# Side-chain changes in a nanobody against a *Sphingobacterium* response regulatory domain

The target was a response regulatory domain-containing protein from *Sphingobacterium*.

Target sequence: MKKTIVVCDDDKEILNAFSLVLENHYTIVISVANSLVLTEVLDTMNADILFLDIHMHARNGDMILRDLKSSAKYDKLPVIMMSGHIDGRRISLECGAEGFLAKPFELTDLENYIRRFVYESES

Starting nanobody, numbered sequentially along the chain: QLQLVESGGGLVQAGGSLRLSCTASGSIGKAGWFRQGPGKEREFVAVISDDGSYTYYVDSVKGRFTISRDNAKNTLYLQMNSLKSEDTAVYYCAATSAAGPSNSYWGKGTRVTVSS

Predicted starting complex, target first:
């Protein structure tokens, strides 16, 4: 059964990079460029992990993560926050993210999060 | 286990219309349409609530596409008007089961090609 990765970032180059790196026989990558509809998208499908940008034009990721973590439906969904900003790691910890991915990111860091939170949870 | 089957795809000229259907093997909860264009990731298109009272669309299709459902027939629809070449994609339906655990399921997709 394929695993589902959701990426919410209003930067189309980031969304494209995730698709090129991660999509294969074992994964589906769903891109969401407009953060205002993220929860509605999550409600239609089971995501195994969410990559969430902090600073987005519509609604910022730290606000979204606080809402997700306060929800019994989504409080167990692993969320990795992404940011190129100096405060990104601190904000991620304060919001309860499972990890942080600094922009620009290394491919191996992205793959390590997928392995740890998506594939290691299947044992 | 819920099975979802899309239909209604095809070749259409820009400015034209198509209606996609997604028939489920059982009752469906919240549902939506997603699409994957050539060389792109799968993106959100439209979602609809269990009873059809709320709908949400990606900005690029607002005013042109309409999502709807017929719960008596376990069927989800996407009416696509004023089609543009950038709407060319494989369209997938996704839905949660309304019965039992709230698992989600995907169809295998239906191809839409919009020629200029």
């Amino acid at each position: 059964m394929k695993k589902t990765i959701v990426v919410c970032d209003d930067d189309k180059e980031i969304l494209n990079a995730f698709s090129l790196v991660l999509e294969n026989h074992y994964t589906i990558v769903i891109s969401v460029a407009n953060s205002l509809v993220l929860t509605e998208v999550l409600d239609t499908m089971n995501a195994d992990i969410l990559f969430l940008d902090i600073h987005m034009h519509a609604r910022n990721g730290d606000m979204i993560l606080r809402d997700l973590k306060s929800s019994a439906k989504y409080d167990k969904l692993p969320v990795i926050m992404m940011s190129g900003h100096i405060d990104g790691r601190r904000i991620s910890l304060e919001c309860g993210a499972e990890g942080f991915l600094a922009k620009p990111f290394e491919l191996t860091d992205l793959e390590n999060y997928i392995r740890r939170f998506v594939y290691e949870s299947e044992s | 286990q819920l099975q979802l089957v899309e239909s209604g795809g095809g070749l259409v000229q820009a400015g034209g219309s198509l209606r996609l259907s997604c028939t489920a093997s059982g009752s469906i909860g919240k549902a939506g349409w997603f699409r994957q264009g050539p060389g792109k990731e799968r993106e959100f298109v439209a979602v609809i609530s269990d009873d059809g009272s709320y709908t949400y669309y990606v900005d690029s299709v607002k005013g042109r596409f309409t999502i709807s459902r017929d719960n008596a027939k376990n069927t989800l629809y996407l009416q696509m008007n004023s089609l543009k070449s950038e709407d060319t994609a494989v369209y997938y339906c996704a839905a949660t089961s309304a019965a039992g655990p709230s698992n989600s399921y995907w169809g295998k997709g239906t191809r839409v090609t919009v020629s200029s």

All structures and binding outcomes described here were computed, and none was measured.

## The binder's CDR loops

With p.Ser102Arg + p.Asn103Ser installed in CDR3, the nanobody was predicted to be an inferior binder to the starting design. Neither could be placed confidently on the target, so no contact explained the result.

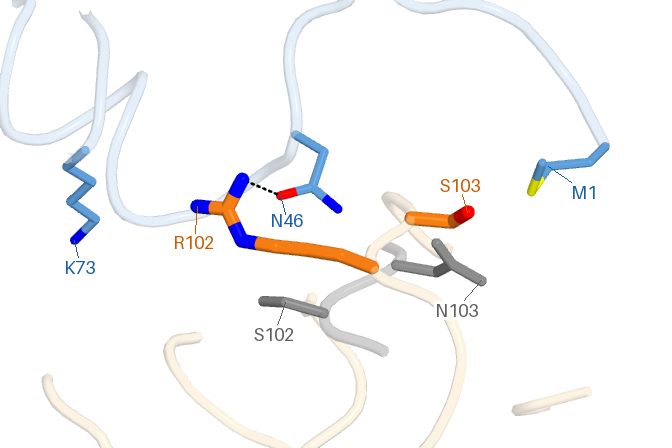
Overlay for p.Ser102Arg + p.Asn103Ser, with old side chains in gray, new ones in orange and target Met1, Asn46 and Lys73 in blue. In every panel, a dashed line is a polar contact in that particular model; the text counts only contacts that most of the models share.

For the p.Lys30Tyr + p.Thr96Lys variant, binding was expected to be weaker than at the start. The pair moved a positive charge from CDR1 to CDR3, and the binding mode remained uncertain.

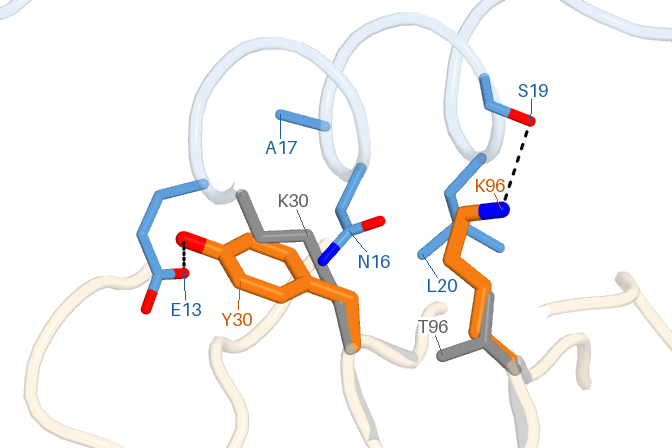
Overlay for p.Lys30Tyr + p.Thr96Lys, with target Glu13, Asn16 and Leu20.

As for p.Ala95Gln + p.Ser104Leu, the nanobody ended up with worse predicted binding. Enlarging a side chain at each end of CDR3 produced no reliable pose to interpret.

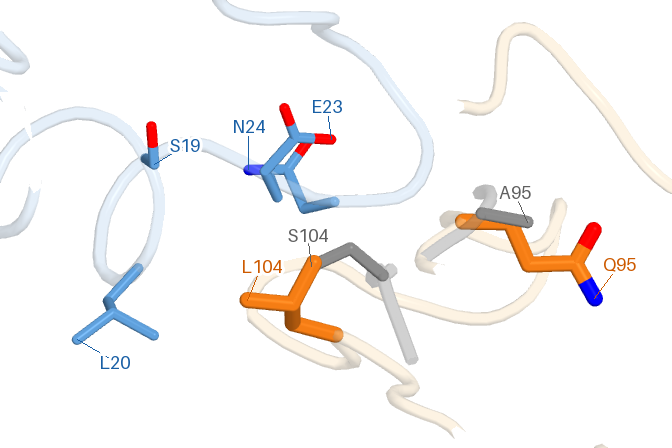
Overlay for p.Ala95Gln + p.Ser104Leu, with target Ser19, Leu20 and Glu23.

Carrying p.Ser102Thr + p.Asn103Val, the design was modelled as a poorer binder than the start. These β-branched residues might restrict the loop, but the complex was again too uncertain to supply a reason.

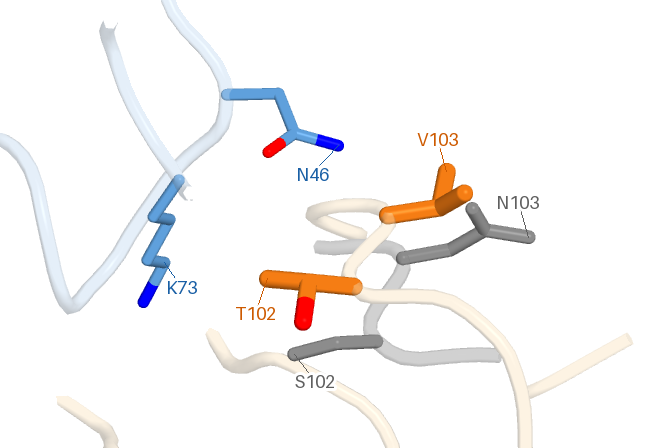
The changes p.Ser102Thr + p.Asn103Val, with target Asn46 and Lys73.

For p.Lys30Arg + p.Ser104Leu, the expected binding was weaker, and the starting sequence remained the best design so far. The variant kept its CDR1 charge and added a hydrophobic group to CDR3 without settling on the target.

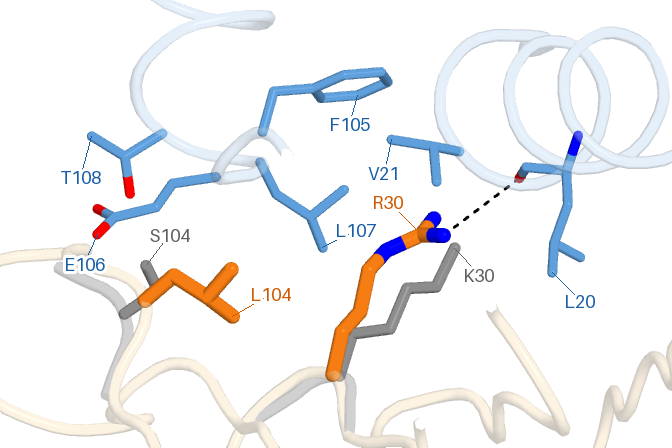
Overlay for p.Lys30Arg + p.Ser104Leu, with target Leu20, Phe105 and Leu107.

As for p.Lys30Arg + p.Tyr54Asn, predicted binding improved, and both changes were carried forward. A credible pose emerged, in which binder Arg30 lay against target Asp43 while binder Asn54 made no lasting contact. Arginine's long, cationic side chain plausibly suited this acidic helix. It had not sufficed alongside Leu104, however, so the gain could not be assigned to it alone.

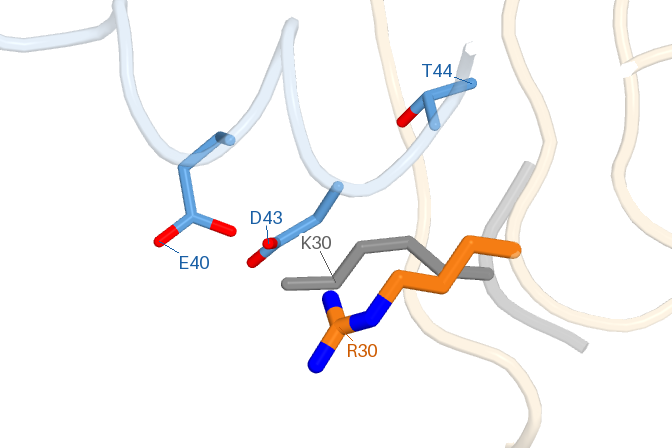
The change p.Lys30Arg, with target Glu40, Asp43 and Thr44.

## Framework and loop positions around target Thr44

With p.Val47Arg + p.Ala94His in place, the nanobody was predicted to be far inferior to the best design so far. Binder Val47 had rested against target Glu40 and Thr44, and binder Ala94 had grazed Thr44. The variant had no dependable pose. Although arginine could in principle pair with Glu40, the two bulky polar residues may have crowded the helix.

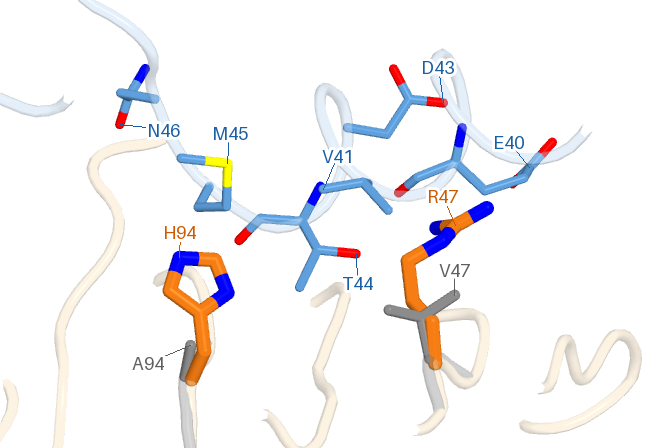
The changes p.Val47Arg + p.Ala94His on the earlier pose, with target Glu40, Thr44 and Met45.

For the p.Ala31Gly + p.Gly100Asp variant, binding was expected to be stronger, making it the best design so far. Binder Gly31 only brushed target Thr44, as alanine had, and position 100 held no stable contact before or after. Elsewhere, binder Phe34 gained packing against target Met45, while binder Arg42 lost a backbone hydrogen bond to target Ser31. The benefit may therefore have been indirect, perhaps arising from loop shape.

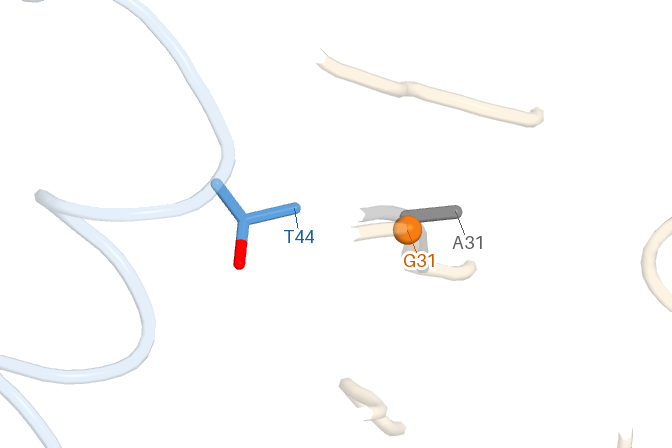
The change p.Ala31Gly, with target Thr44.

As for p.Thr96Val + p.Asn103Pro, the nanobody ended up binding far worse in the prediction. Binder Thr96 had packed against target Thr44, and binder Asn103 had lightly touched target Asn46, but the variant could not be positioned reliably. Valine removed a hydroxyl and proline constrained the backbone, either of which could have disturbed CDR3.

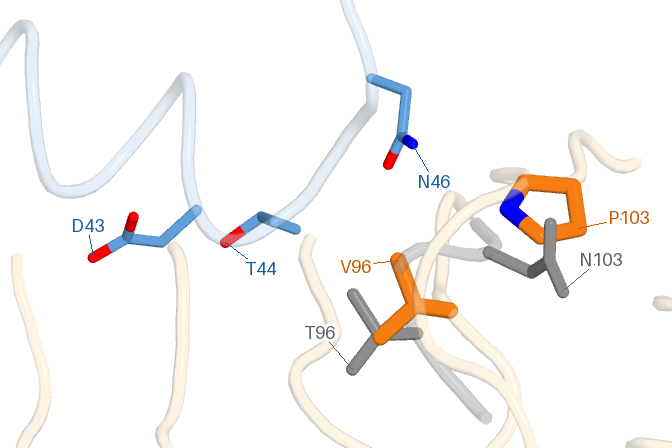
The changes p.Thr96Val + p.Asn103Pro, with target Asp43, Thr44 and Asn46.

With p.Asn54Tyr + p.Thr96Phe installed, the nanobody was predicted to be a superior binder, and both changes were kept. Where threonine had reached only target Thr44, binder Phe96 spread across Thr44, Met45 and Asn46. The restored Tyr54 packed against target Glu40 and hydrogen-bonded to it, contacts that asparagine had lacked.

The binder's framework contacts also shifted. Phe34 gained target Thr44, Val47 lost target Glu40, and Glu41 traded a hydrogen bond to target Ser31 for packing against Asn16 and a bond to its backbone. Both rings probably bridged gaps that the shorter residues had left, although their contributions were not separated.

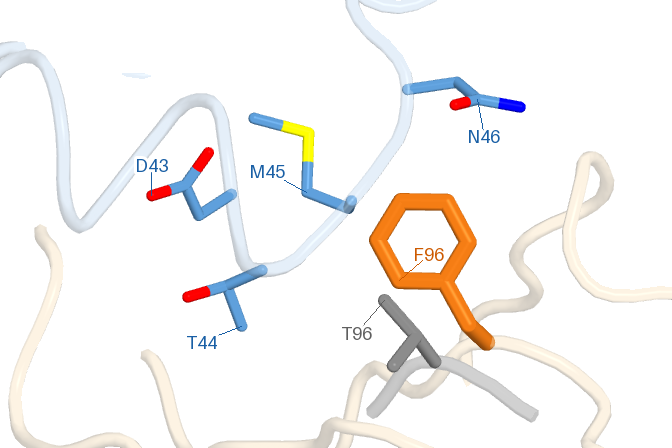
The change p.Thr96Phe, with target Thr44, Met45 and Asn46.

For p.Arg30Lys + p.Phe96Thr, binding was expected to be far weaker than that of the best design so far. Binder Arg30 had by then formed a salt bridge with target Glu40 and a hydrogen bond to the backbone of Asp43. Lysine lost both, though it still lay against Asp43 and now paired with its charge.

Binder Thr96 touched only target Thr44, and binder Phe34 came away from Thr44 and Met45. New framework hydrogen bonds to target Val29 and Ser31 evidently did not compensate. The result suggested that arginine's multiple hydrogen-bond donors, phenylalanine's broad face, or both helped to hold the end of the helix.

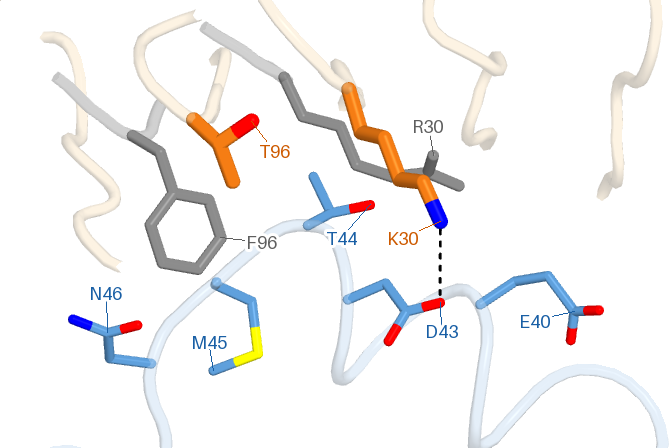
The changes p.Arg30Lys + p.Phe96Thr, with target Glu40, Asp43, Thr44 and Met45.

## The base of CDR3 and the CDR2 tyrosines

As for p.Ala94Leu + p.Tyr105Ala, computed binding was much worse, and the pose became uncertain. Both original residues had made only glancing contacts, binder Ala94 with target Thr44 and Met45, and binder Tyr105 with target Met1. Leucine may have overfilled a small space, or the tyrosine may have supported the loop itself.

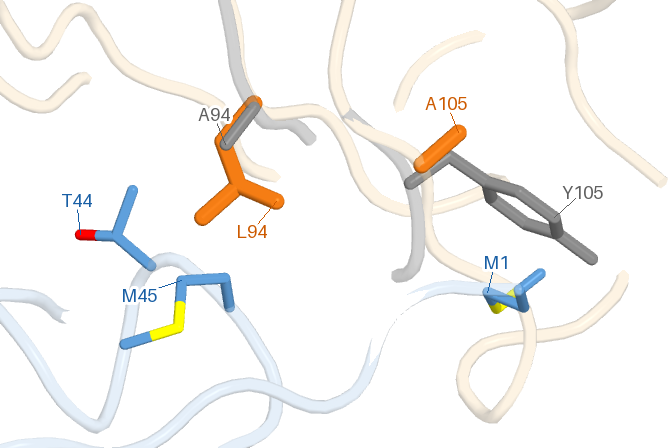
The changes p.Ala94Leu + p.Tyr105Ala on the earlier pose, with target Met1, Thr44 and Met45.

Bearing p.Tyr54Phe + p.Phe96Val, the design was modelled as a far poorer binder, with no trustworthy pose. The first change removed the hydroxyl available to bond with target Glu40, and the second replaced the ring spanning target Thr44 to Asn46 with a short branch. Either loss could have been responsible.

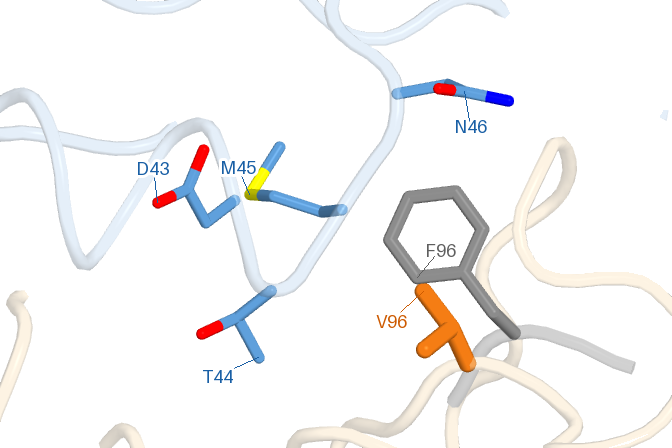
The change p.Phe96Val, with target Thr44, Met45 and Asn46.

For the p.Phe96Ser + p.Tyr105Asn variant, the expected binding was far weaker. Binder Ser96 scarcely reached target Thr44, and position 105 exchanged a faint contact with target Met1 for one with Met45. Binder Val47 regained target Glu40, but binder Phe34 again lost Thr44 and Met45, as it had when threonine returned to position 96. This recurrence suggested that Phe96 helped to seat Phe34.

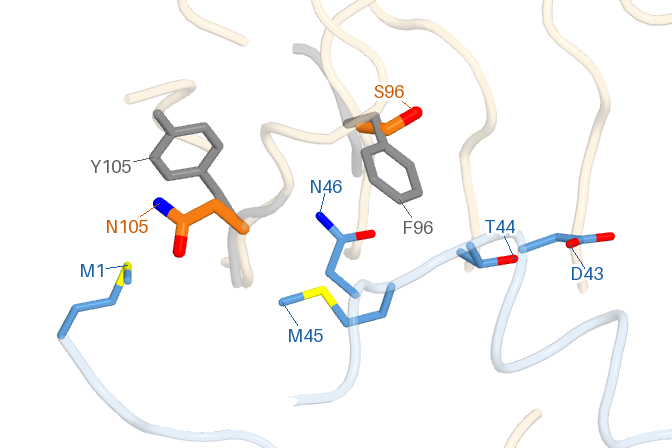
The changes p.Phe96Ser + p.Tyr105Asn, with target Met1, Thr44 and Met45.

As for p.Tyr54His + p.Phe96Tyr, predicted binding fell sharply, although both positions stayed aromatic. Histidine may have been too short to reach target Glu40, or the added hydroxyl at position 96 may have fitted poorly beside target Thr44 to Asn46. Without a reliable pose, both explanations remained conjecture.

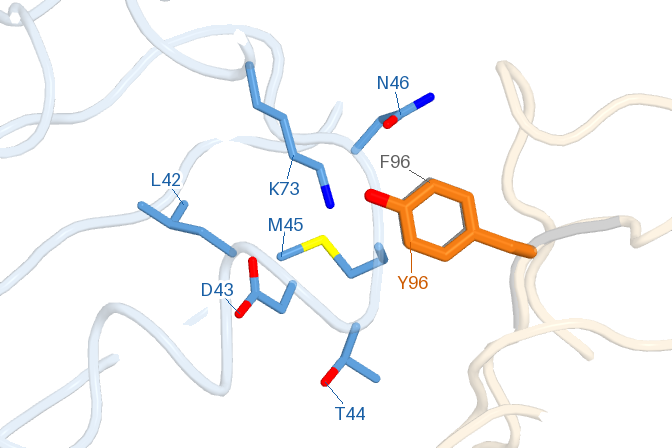
The change p.Phe96Tyr on the earlier pose, with target Thr44, Met45 and Asn46.

With p.Gly31His + p.Ala94Ser introduced, the nanobody was predicted to be a greatly inferior binder and lost its defined placement. Binder Gly31 and Ala94 had both just reached target Thr44. A light contact need not mean spare room: histidine may have clashed, or serine may have buried an unpaired hydroxyl.

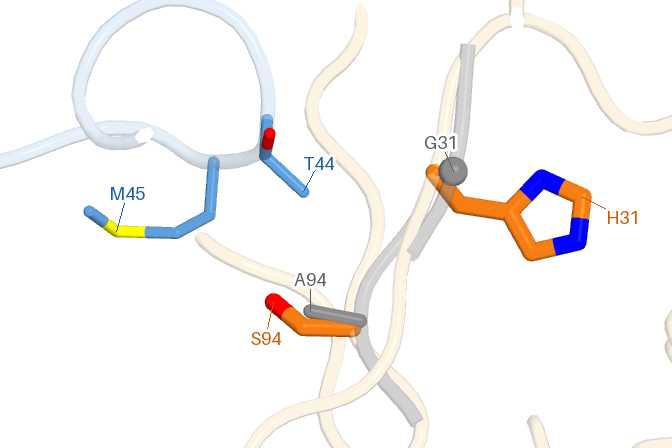
The changes p.Gly31His + p.Ala94Ser on the earlier pose, with target Thr44 and Met45.

For p.Tyr56Trp + p.Ala94Ile, binding was expected to be much weaker, and no convincing complex formed. Binder Tyr56 had lain against target Glu40, with binder Ala94 at the edge of Thr44 and Met45. Both replacements added bulk, which might have held the helix away from the nanobody.

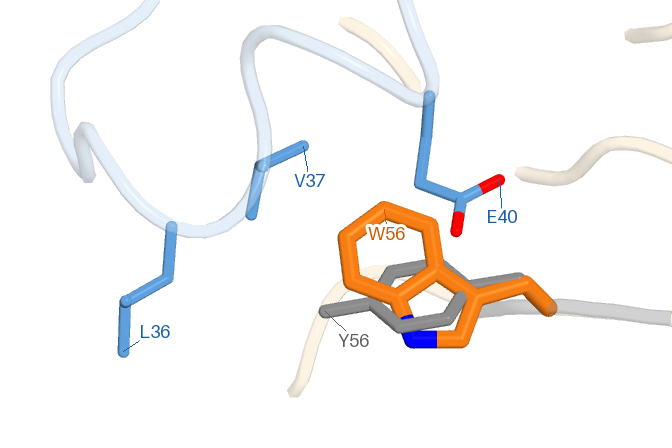
The change p.Tyr56Trp on the earlier pose, with target Leu36, Val37 and Glu40.

As for p.Tyr56Val + p.Phe96Leu, the nanobody ended up with far worse computed binding and an unresolved pose. Aliphatic groups replaced the rings that had met target Glu40 and Thr44 to Asn46, suggesting that hydrophobicity alone was insufficient at one or both positions.

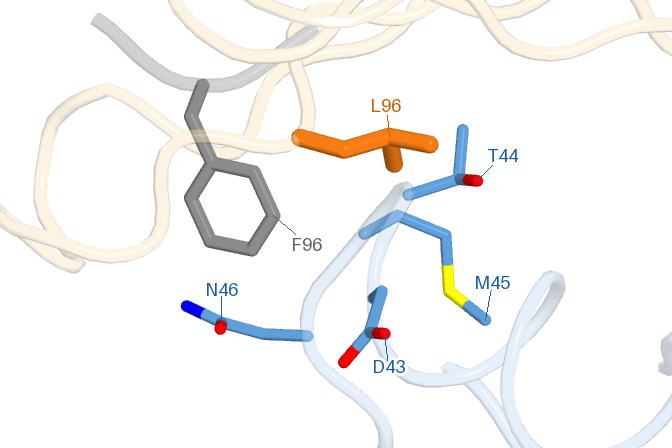
The change p.Phe96Leu on the earlier pose, with target Thr44, Met45 and Asn46.

## The interface as a whole

The best design overall differed from the start by p.Lys30Arg + p.Ala31Gly + p.Thr96Phe + p.Gly100Asp. It was predicted to bind far better, and its interface was modelled with moderate confidence.

Final sequence: QLQLVESGGGLVQAGGSLRLSCTASGSIGRGGWFRQGPGKEREFVAVISDDGSYTYYVDSVKGRFTISRDNAKNTLYLQMNSLKSEDTAVYYCAAFSAADPSNSYWGKGTRVTVSS

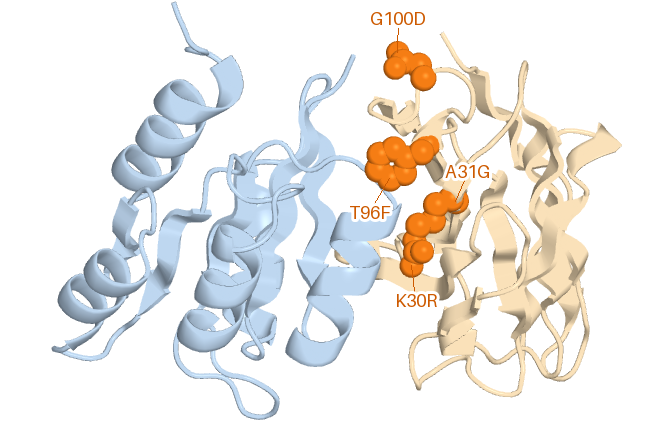
The final complex, with the target in pale blue, the binder in pale orange and side chains that differ from the start as orange spheres.

The predictions favored a binder that enclosed the target's helix and adjoining loop from Val37 to Asn46. On the acidic face, they preferred binder Arg30, bridging target Glu40 and Asp43, together with binder Tyr54 and Tyr56 against Glu40. Around target Thr44 and Met45, they preferred the plain aromatic rings of binder Phe96 and Phe34, with small residues at positions 31 and 94. Binder Asp100 was retained alongside Gly31 but had no evident contact role.

Unchanged binder residues completed the site. Phe44 and Val47 lay against the helix, Trp106 covered target Ile28, Ile30 and Met45, Gln36 and Arg42 bonded to target Glu23, Glu41 met target Asn16, and Ser102 and Ser104 hydrogen-bonded to target Asn46.

The predictions disfavored variants that replaced binder Phe96, even with tyrosine or leucine, enlarged Ala94, put histidine at 31 or arginine at 47, or exchanged Arg30 or the contacting tyrosines of the final design. Because every change was made with a partner, these preferences applied more securely to combinations than to single residues.